Tuning a nanobody against a DUF1826 domain-containing protein

The nanobody in this study covered a largely helical surface on a DUF1826 domain-containing protein from Chromobacteriaceae. Leucines, alanines and a phenylalanine made much of that surface hydrophobic, and aspartates added negative charge. All structures and outcomes described here are a model's predictions, and none was measured at the bench.

The target sequence was: MTIAANRYASARLSDNLADLAAIFDPNVELCLYRRPPIADIAGYLCRAGRDGLPGLGWRRVLTPGEAVDAPLADLPGREALYADIAWLCDLYATLTGCDRVGARLEVLSGAMCPRFHVDRIGLRLLCCYQGPGTEWLPDAAADRARLGVDTQSGLVRDAAAIGRALPFSVLLLKGAGWPGANGGAIHRSPAPAPGEPRVLLALDAVC

The starting nanobody, the binder, was: QVQLQESGGGLVQPGGSLRLSCAASGTSVSSFGMGWYRQAPGKERELVASIFKRDRTLYAESVEGRFTISRDNVKNTLYLQMNSLKPEDTAMYYCRDIMKNSWGQGTQVTVSS

The predicted pose of the binder on its target:
Amino acid sequence: MTIAANRYASARLSDNLADLAAIFDPNVELCLYRRPPIADIAGYLCRAGRDGLPGLGWRRVLTPGEAVDAPLADLPGREALYADIAWLCDLYATLTGCDRVGARLEVLSGAMCPRFHVDRIGLRLLCCYQGPGTEWLPDAAADRARLGVDTQSGLVRDAAAIGRALPFSVLLLKGAGWPGANGGAIHRSPAPAPGEPRVLLALDAVC
Amino acid sequence: QVQLQESGGGLVQPGGSLRLSCAASGTSVSSFGMGWYRQAPGKERELVASIFKRDRTLYAESVEGRFTISRDNVKNTLYLQMNSLKPEDTAMYYCRDIMKNSWGQGTQVTVSS
Repeated sequence: MTIAANRYASARLSDNLADLAAIFDPNVELCLYRRPPIADIAGYLCRAGRDGLPGLGWRRVLTPGEAVDAPLADLPGREALYADIAWLCDLYATLTGCDRVGARLEVLSGAMCPRFHVDRIGLRLLCCYQGPGTEWLPDAAADRARLGVDTQSGLVRDAAAIGRALPFSVLLLKGAGWPGANGGAIHRSPAPAPGEPRVLLALDAVC
Repeated sequence: QVQLQESGGGLVQPGGSLRLSCAASGTSVSSFGMGWYRQAPGKERELVASIFKRDRTLYAESVEGRFTISRDNVKNTLYLQMNSLKPEDTAMYYCRDIMKNSWGQGTQVTVSS
């Protein structure tokens, strides 16, 4: 949410791709690039959803610049999805300097992890193509000591600061493994609506 | 040990051009990512352009189409070609080695009638 980002410098939200370079600023924990939905991809997922989203739920190691080799159903719009995954892979590799990218394309019918948490890795790229996107809690709105407590009571100091990525937005999240990280980006899976699966792309470095 | 030395700034009329140079030592301009940033009086430092592996570039919206980042691996030098300059481009311009988080001292660009 643009309003929440303006109050909390640790989260940088923008409509401009170049602003993803803010991820290199020490005070930034996450960057969100807002972009419009890609109609061919949304159409593909609608068509594939009639058959239970066959071929989704895969993992691959991708090399930037090479075509995506995934076993997705051959329906209209598939090539747009391949092209976007390849484009995001190249973007991620550009920002991380790594020559190989671990890609997961997940179909999620429930919240994988509904608790706020921080990833252990250095940097993760997320894009939710269908369903609600990842939620995040800016550092200034959090009491990090509460991340490990069962109820997480007192973790959220300002619930209005919780942001959520819209579908097709590109989210970069620092984890605890980022050099010089200030604890990493606090985030969680959204609570799903019944019968409305999320389709989530996650990219991680394979260095 | 990384040293970055900017040059090529100066006073130029609106619509003019300048080329900034950033000579690097203690690092390679091609090893990961290099960037040009600028800071106008009373404003925060902002990204202007960056160049990464495989010559992938990112530009601020305000300069796209007018500015070009490039590098010469033989001279170990980063460049910023600035065309169609506007008064709002007036700022101190800094070179940065992104991975090592090292900055040059800056070169002043002033676009004024």

Residues are numbered sequentially along each chain, not by an antibody convention, and every mutation belongs to the binder. Each step started from the best design so far and was compared with it.

The first step was F52Y, in CDR2, where the binder's Phe52 rested against the target's Phe24 and Thr94. The mutation was computed to be favorable and was carried forward. Tyr52 kept both partners, while the binder's Leu58 lost its hold on the target's Ala18. Tyrosine preserves the flat ring and adds a polar hydroxyl, which may suit a spot beside a threonine, but the contacts did not explain the gain.

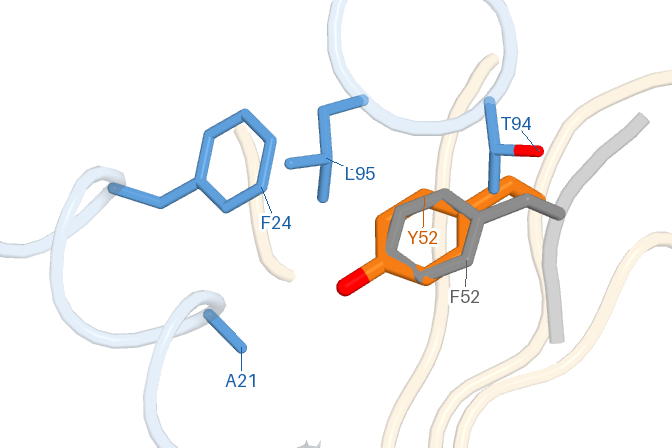
F52Y beside the target's Ala21, Phe24, Thr94 and Leu95, with the old side chain in gray, the new one in orange and target residues in blue. Each close-up shows one of several predicted models, with close polar atoms joined by dashes; the text goes by what most predictions agree on, which may be fewer bonds.

Next came L58S, also in CDR2, at a leucine that now only grazed the target's Leu17, Leu91 and Leu95. This variant was expected to be a far weaker binder and was discarded. The model could not place it reliably on the target. Leucine's light contacts hardly accounted for such a loss, though a small polar serine would probably leave these hydrophobic residues poorly covered.

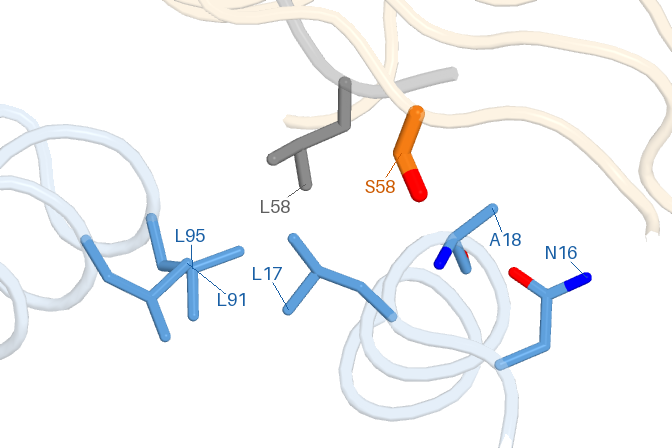
L58S near the target's Leu17, Ala18, Leu91 and Leu95.

The third step combined Y59M in CDR2 with R96L in CDR3. Tyr59 had brushed the target's Ala18, and Arg96 had formed a salt bridge with the target's Asp25. The pair was predicted to be roughly neutral, and the best design so far stayed in place. Met59 lightly touched the target's Leu17 and Ala18, while Leu96 found no lasting partner. Either the salt bridge was dispensable in this design or the methionine offset its loss.

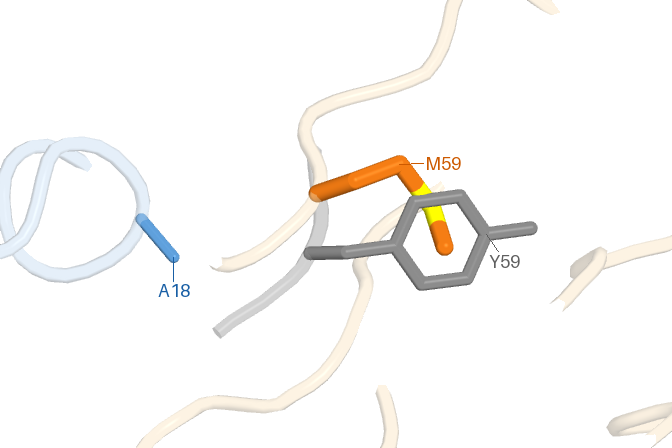
Y59M beside the target's Ala18.

In step four, Y52L replaced the ring that lay against the target's Phe24 and Thr94. The computed effect was strongly unfavorable, so tyrosine stayed. No dependable binding arrangement emerged for the variant. Leucine is hydrophobic but branched, which suggests that this spot needed the breadth of a flat ring as well as a nonpolar surface.

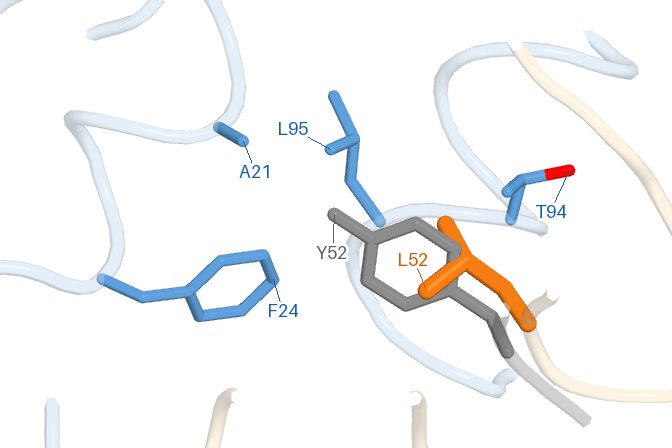
Y52L among the target's Ala21, Phe24, Thr94 and Leu95.

Step five, L58Y, returned to the leucine that skimmed the target's Leu17, Leu91 and Leu95. The mutation was predicted to be helpful and joined F52Y in the best design so far. Tyr58 settled against the target's Leu17, Ala18, Leu91 and Thr94, probably because the larger ring filled space that leucine, let alone serine, could not. Its neighbors adjusted too. The binder's Tyr52 moved from the target's Phe24 to Leu95, and the binder's Arg54 traded a salt bridge with the target's Asp99 for one with Asp90 while coming to rest on Pro64.

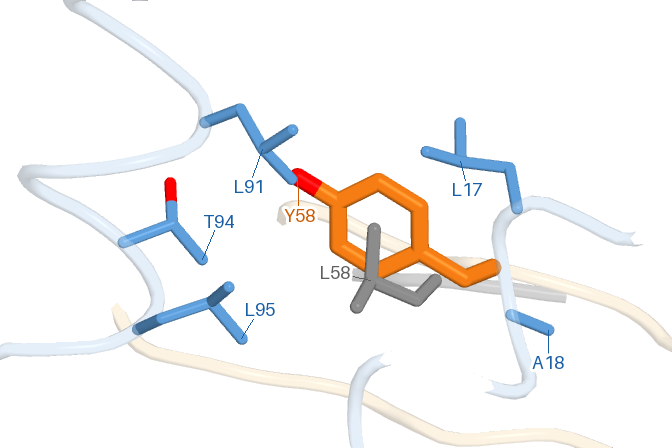
L58Y among the target's Leu17, Ala18, Leu91, Thr94 and Leu95.

The sixth step was R96V. Arg96 had been pairing with the target's Asp25 and donating a hydrogen bond to the backbone of Phe24. A much weaker binder was expected, and the mutation was dropped. The position of the variant on the target was uncertain. Valine's side chain can make neither polar interaction, but the same is true of the leucine tolerated alongside Y59M, so valine's shorter, beta-branched shape or the changed background may also have mattered.

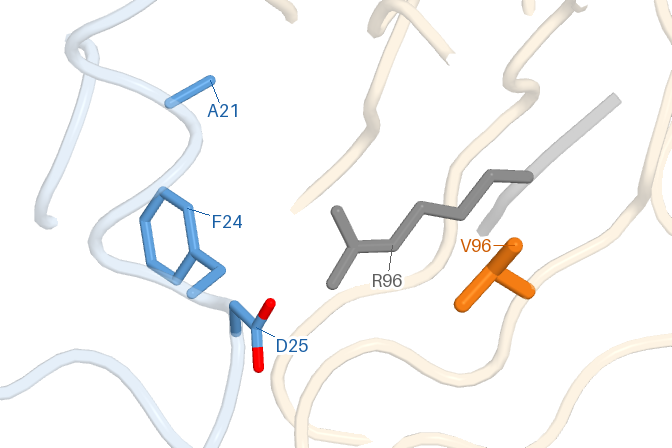
R96V near the target's Ala21, Phe24 and Asp25.

Step seven paired Y52T with R56H, both in CDR2. Tyr52 had contacted the target's Thr94 and Leu95, while Arg56 lay along Asp90 and Thr94 and formed a salt bridge with the aspartate. Together the mutations were predicted to be very harmful, and neither was kept. The model found no convincing way to seat the variant. Threonine lacks a ring, and histidine is shorter than arginine and mostly uncharged, so either could have been responsible.

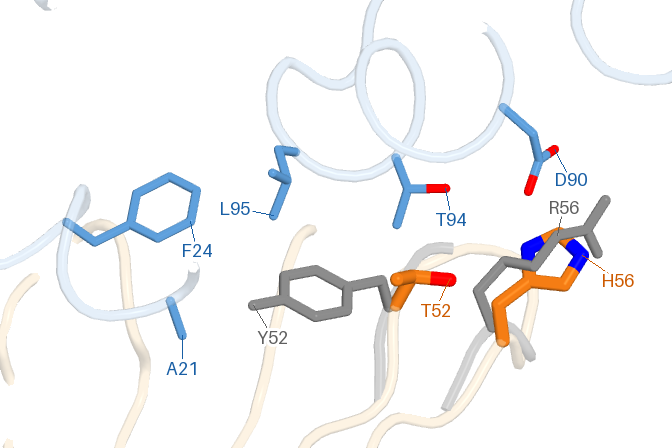
Y52T and R56H, laid onto the earlier design's pose, with the target's Phe24, Asp90, Thr94 and Leu95.

Step eight made Y52N alone, at the tyrosine touching the target's Thr94 and Leu95. It was computed to be highly unfavorable and was set aside. Again the complex could not be modelled with confidence. Asparagine offers hydrogen bonding but little nonpolar surface, which implies that a polar group could not stand in for the ring.

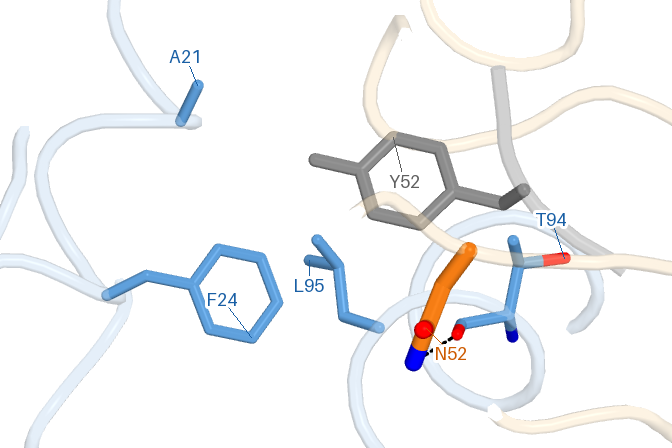
Y52N beside the target's Ala21, Phe24, Thr94 and Leu95.

The ninth step joined F32Y in CDR1 with R54Y in CDR2. Phe32 had rested on the target's Phe24, Leu95 and Gly97. Arg54 had leaned on the target's Pro64, paired with Asp90 and hydrogen bonded to Thr94. The variant was expected to bind far more weakly and went no further. Tyr32 lay against the target's Leu95, Thr96 and Gly97 and hydrogen bonded to their backbone, whereas Tyr54 merely brushed Asp99. Losing the arginine's interactions may have outweighed the new bonds, although this step could not separate the two mutations.

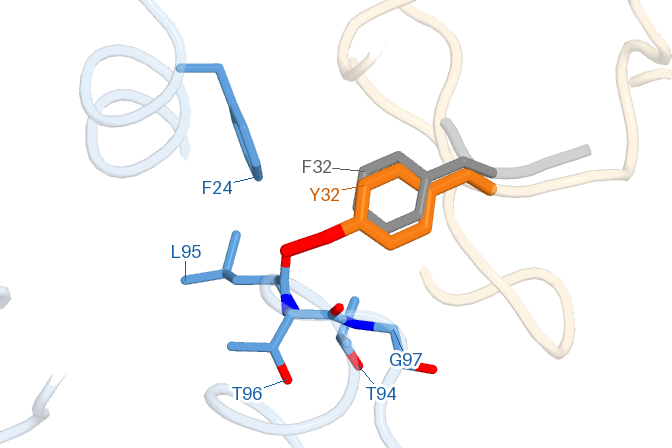
F32Y beside the target's Phe24, Leu95, Thr96 and Gly97.

Step ten combined R54K with N101T in CDR3. Arg54 had engaged the target's Pro64, Asp90 and Thr94, and Asn101 had just reached the target's Pro26. The prediction was that the pair would be very harmful, so both were rejected. The binder shifted on the target, and its Tyr58 left the target's Ala18. Thr101 still grazed Pro26, but Lys54 made only a faint contact with Asp99. Lysine keeps the charge without arginine's flat, hydrogen-bonding guanidinium group, a plausible cause, though N101T may have contributed.

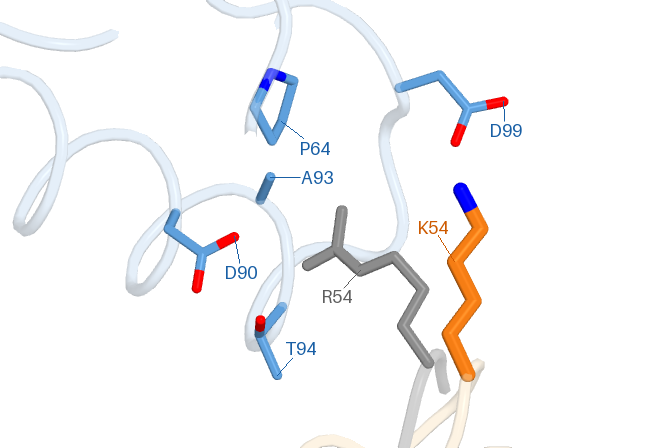
R54K near the target's Pro64, Asp90, Thr94 and Asp99.

In step eleven, F32Y was paired with I98L in CDR3. Phe32 had touched the target's Phe24, Leu95 and Gly97, and Ile98 also sat against Phe24. This variant was expected to be a stronger binder, and both mutations were carried forward. Leu98 stayed on the target's Phe24, while Tyr32 had no persistent contact with the target. The binder's Tyr52 regained Phe24, and its Tyr58 let go of Leu91. Side chains may have fitted together better around the target's phenylalanine, but neither mutation could be credited alone.

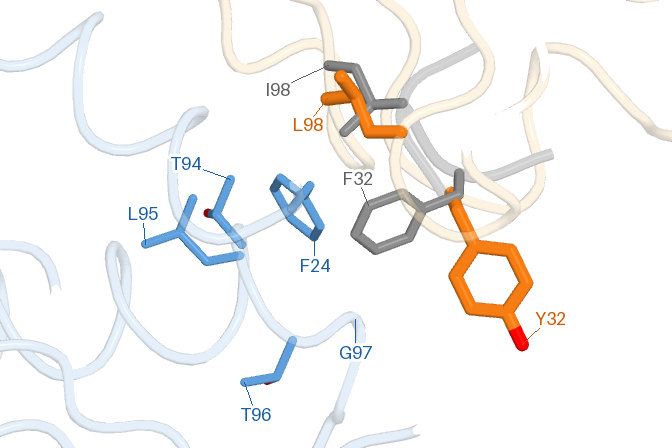
F32Y and I98L with the target's Phe24, Thr94, Leu95 and Gly97.

Step twelve tried Y52N in this new background, where Tyr52 spanned the target's Phe24, Thr94 and Leu95. The mutation was predicted to be severely harmful and was not kept. As before, the model gave no trustworthy placement. The neighboring changes apparently had not relieved the need for a ring.

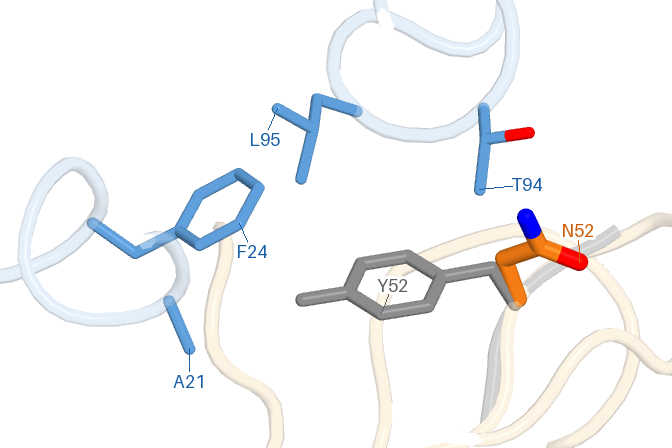
Y52N, laid onto the earlier design's pose, with the target's Ala21, Phe24, Thr94 and Leu95.

The thirteenth step made R54Q alone, at the arginine contacting the target's Pro64, Asp90 and Thr94. It was computed to be unfavorable, and arginine remained. Gln54 made no consistent contact, although the binder's Arg56 picked up a hydrogen bond to the target's Thr94. This single mutation showed that Arg54 contributed in the model. Read alongside the lysine and tyrosine variants, it suggested that charge, reach and hydrogen bonding worked together there.

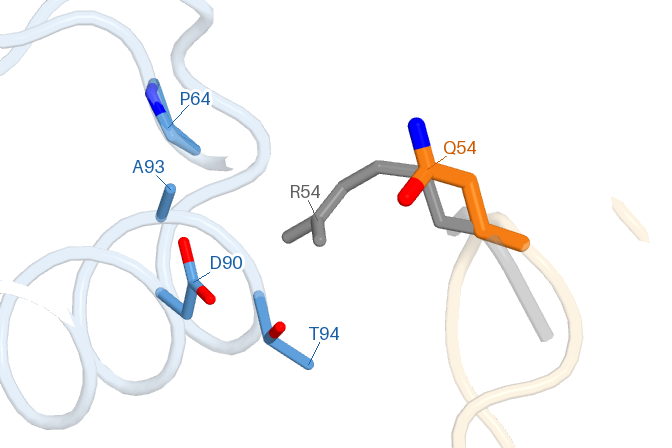
R54Q near the target's Pro64, Asp90, Ala93 and Thr94.

Step fourteen combined Y52A and L98V. Both original residues touched the target's Phe24, and Tyr52 also covered Thr94 and Leu95. The expected result was a far weaker binder, so the pair was abandoned. The variant had no well-defined position on the target. Both replacements are smaller and probably left Phe24 underpacked, although the earlier results at position 52 suggest that losing the ring could have been enough.

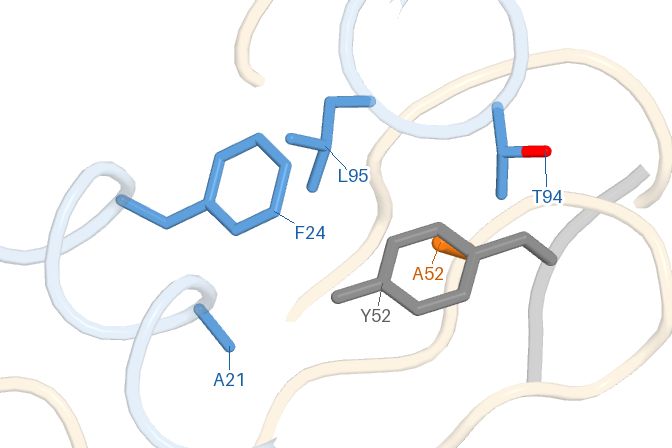
Y52A with the target's Ala21, Phe24, Thr94 and Leu95.

Step fifteen was R96G. Arg96 now lay against the target's Phe24, besides bonding to its backbone and pairing with Asp25. The mutation was computed to be strongly unfavorable and was discarded. Gly96 had no stable contact with the target. The binder's Lys53 gained a salt bridge with the target's Asp99, but its Leu47 lost Ala18 and its Arg54 lost the hydrogen bond to Thr94. Removing the side chain seems to have loosened the interface well beyond this position.

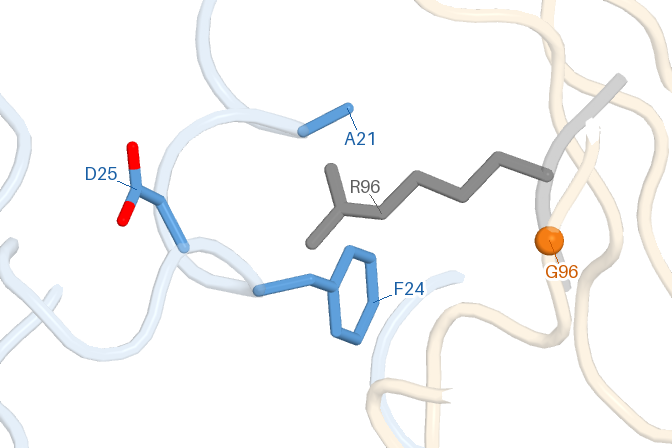
R96G near the target's Ala21, Phe24 and Asp25.

Step sixteen, R96I, replaced the same arginine beside the target's Phe24 and Asp25. It was predicted to be very harmful and was not adopted. Ile96 did not hold on to the target, and although the binder's Tyr58 regained the target's Leu91, its Arg54 again lost the hydrogen bond to Thr94. Hydrophobic bulk apparently could not replace arginine's reach and polar tip in this design. Why leucine had been tolerated earlier, in the company of Y59M, remained unexplained.

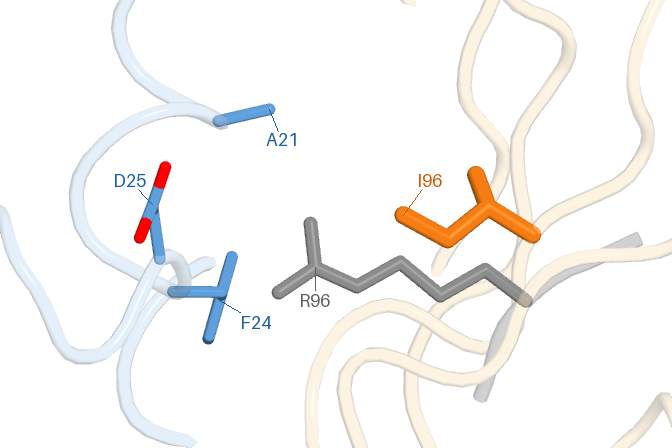
R96I near the target's Ala21, Phe24 and Asp25.

The best design overall was the one from step eleven, carrying F32Y, F52Y, L58Y and I98L. It was expected to be a much stronger binder than the starting nanobody, and its interface was modelled with confidence.

Its sequence was: QVQLQESGGGLVQPGGSLRLSCAASGTSVSSYGMGWYRQAPGKERELVASIYKRDRTYYAESVEGRFTISRDNVKNTLYLQMNSLKPEDTAMYYCRDLMKNSWGQGTQVTVSS

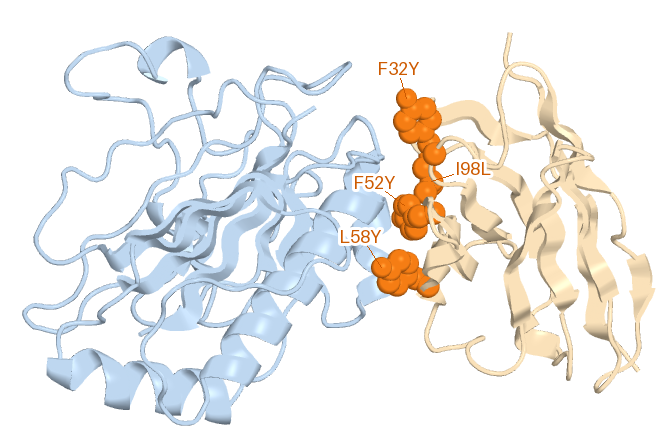
The whole final complex, with the target in pale blue, the binder in pale orange and the side chains that differ from the start as orange spheres.

For this target, the predictions favored aromatic rings on the hydrophobic surface and arginines at the nearby aspartates. Binder position 52 needed a ring, preferably tyrosine, over the target's Phe24, Thr94 and Leu95, and position 58 did best with tyrosine against Leu17 and Ala18. The binder's Leu98 and Met99 added nonpolar cover to the target's Phe24, with Leu98 and Tyr32 supported only as a pair. The binder's framework Leu47 met Ala18 and its Asn101 met Pro26, though neither was tested alone.

Among the charged positions, the predictions favored Arg54 for the target's Asp90, Thr94 and Pro64, and Arg96 for Asp25 and the Phe24 backbone. The binder's Arg56 also paired with Asp90, but it was only ever changed together with position 52. The changes the predictions argued against were nonaromatic residues at binder position 52, serine at 58, replacement of Arg54, and valine, isoleucine or glycine at 96.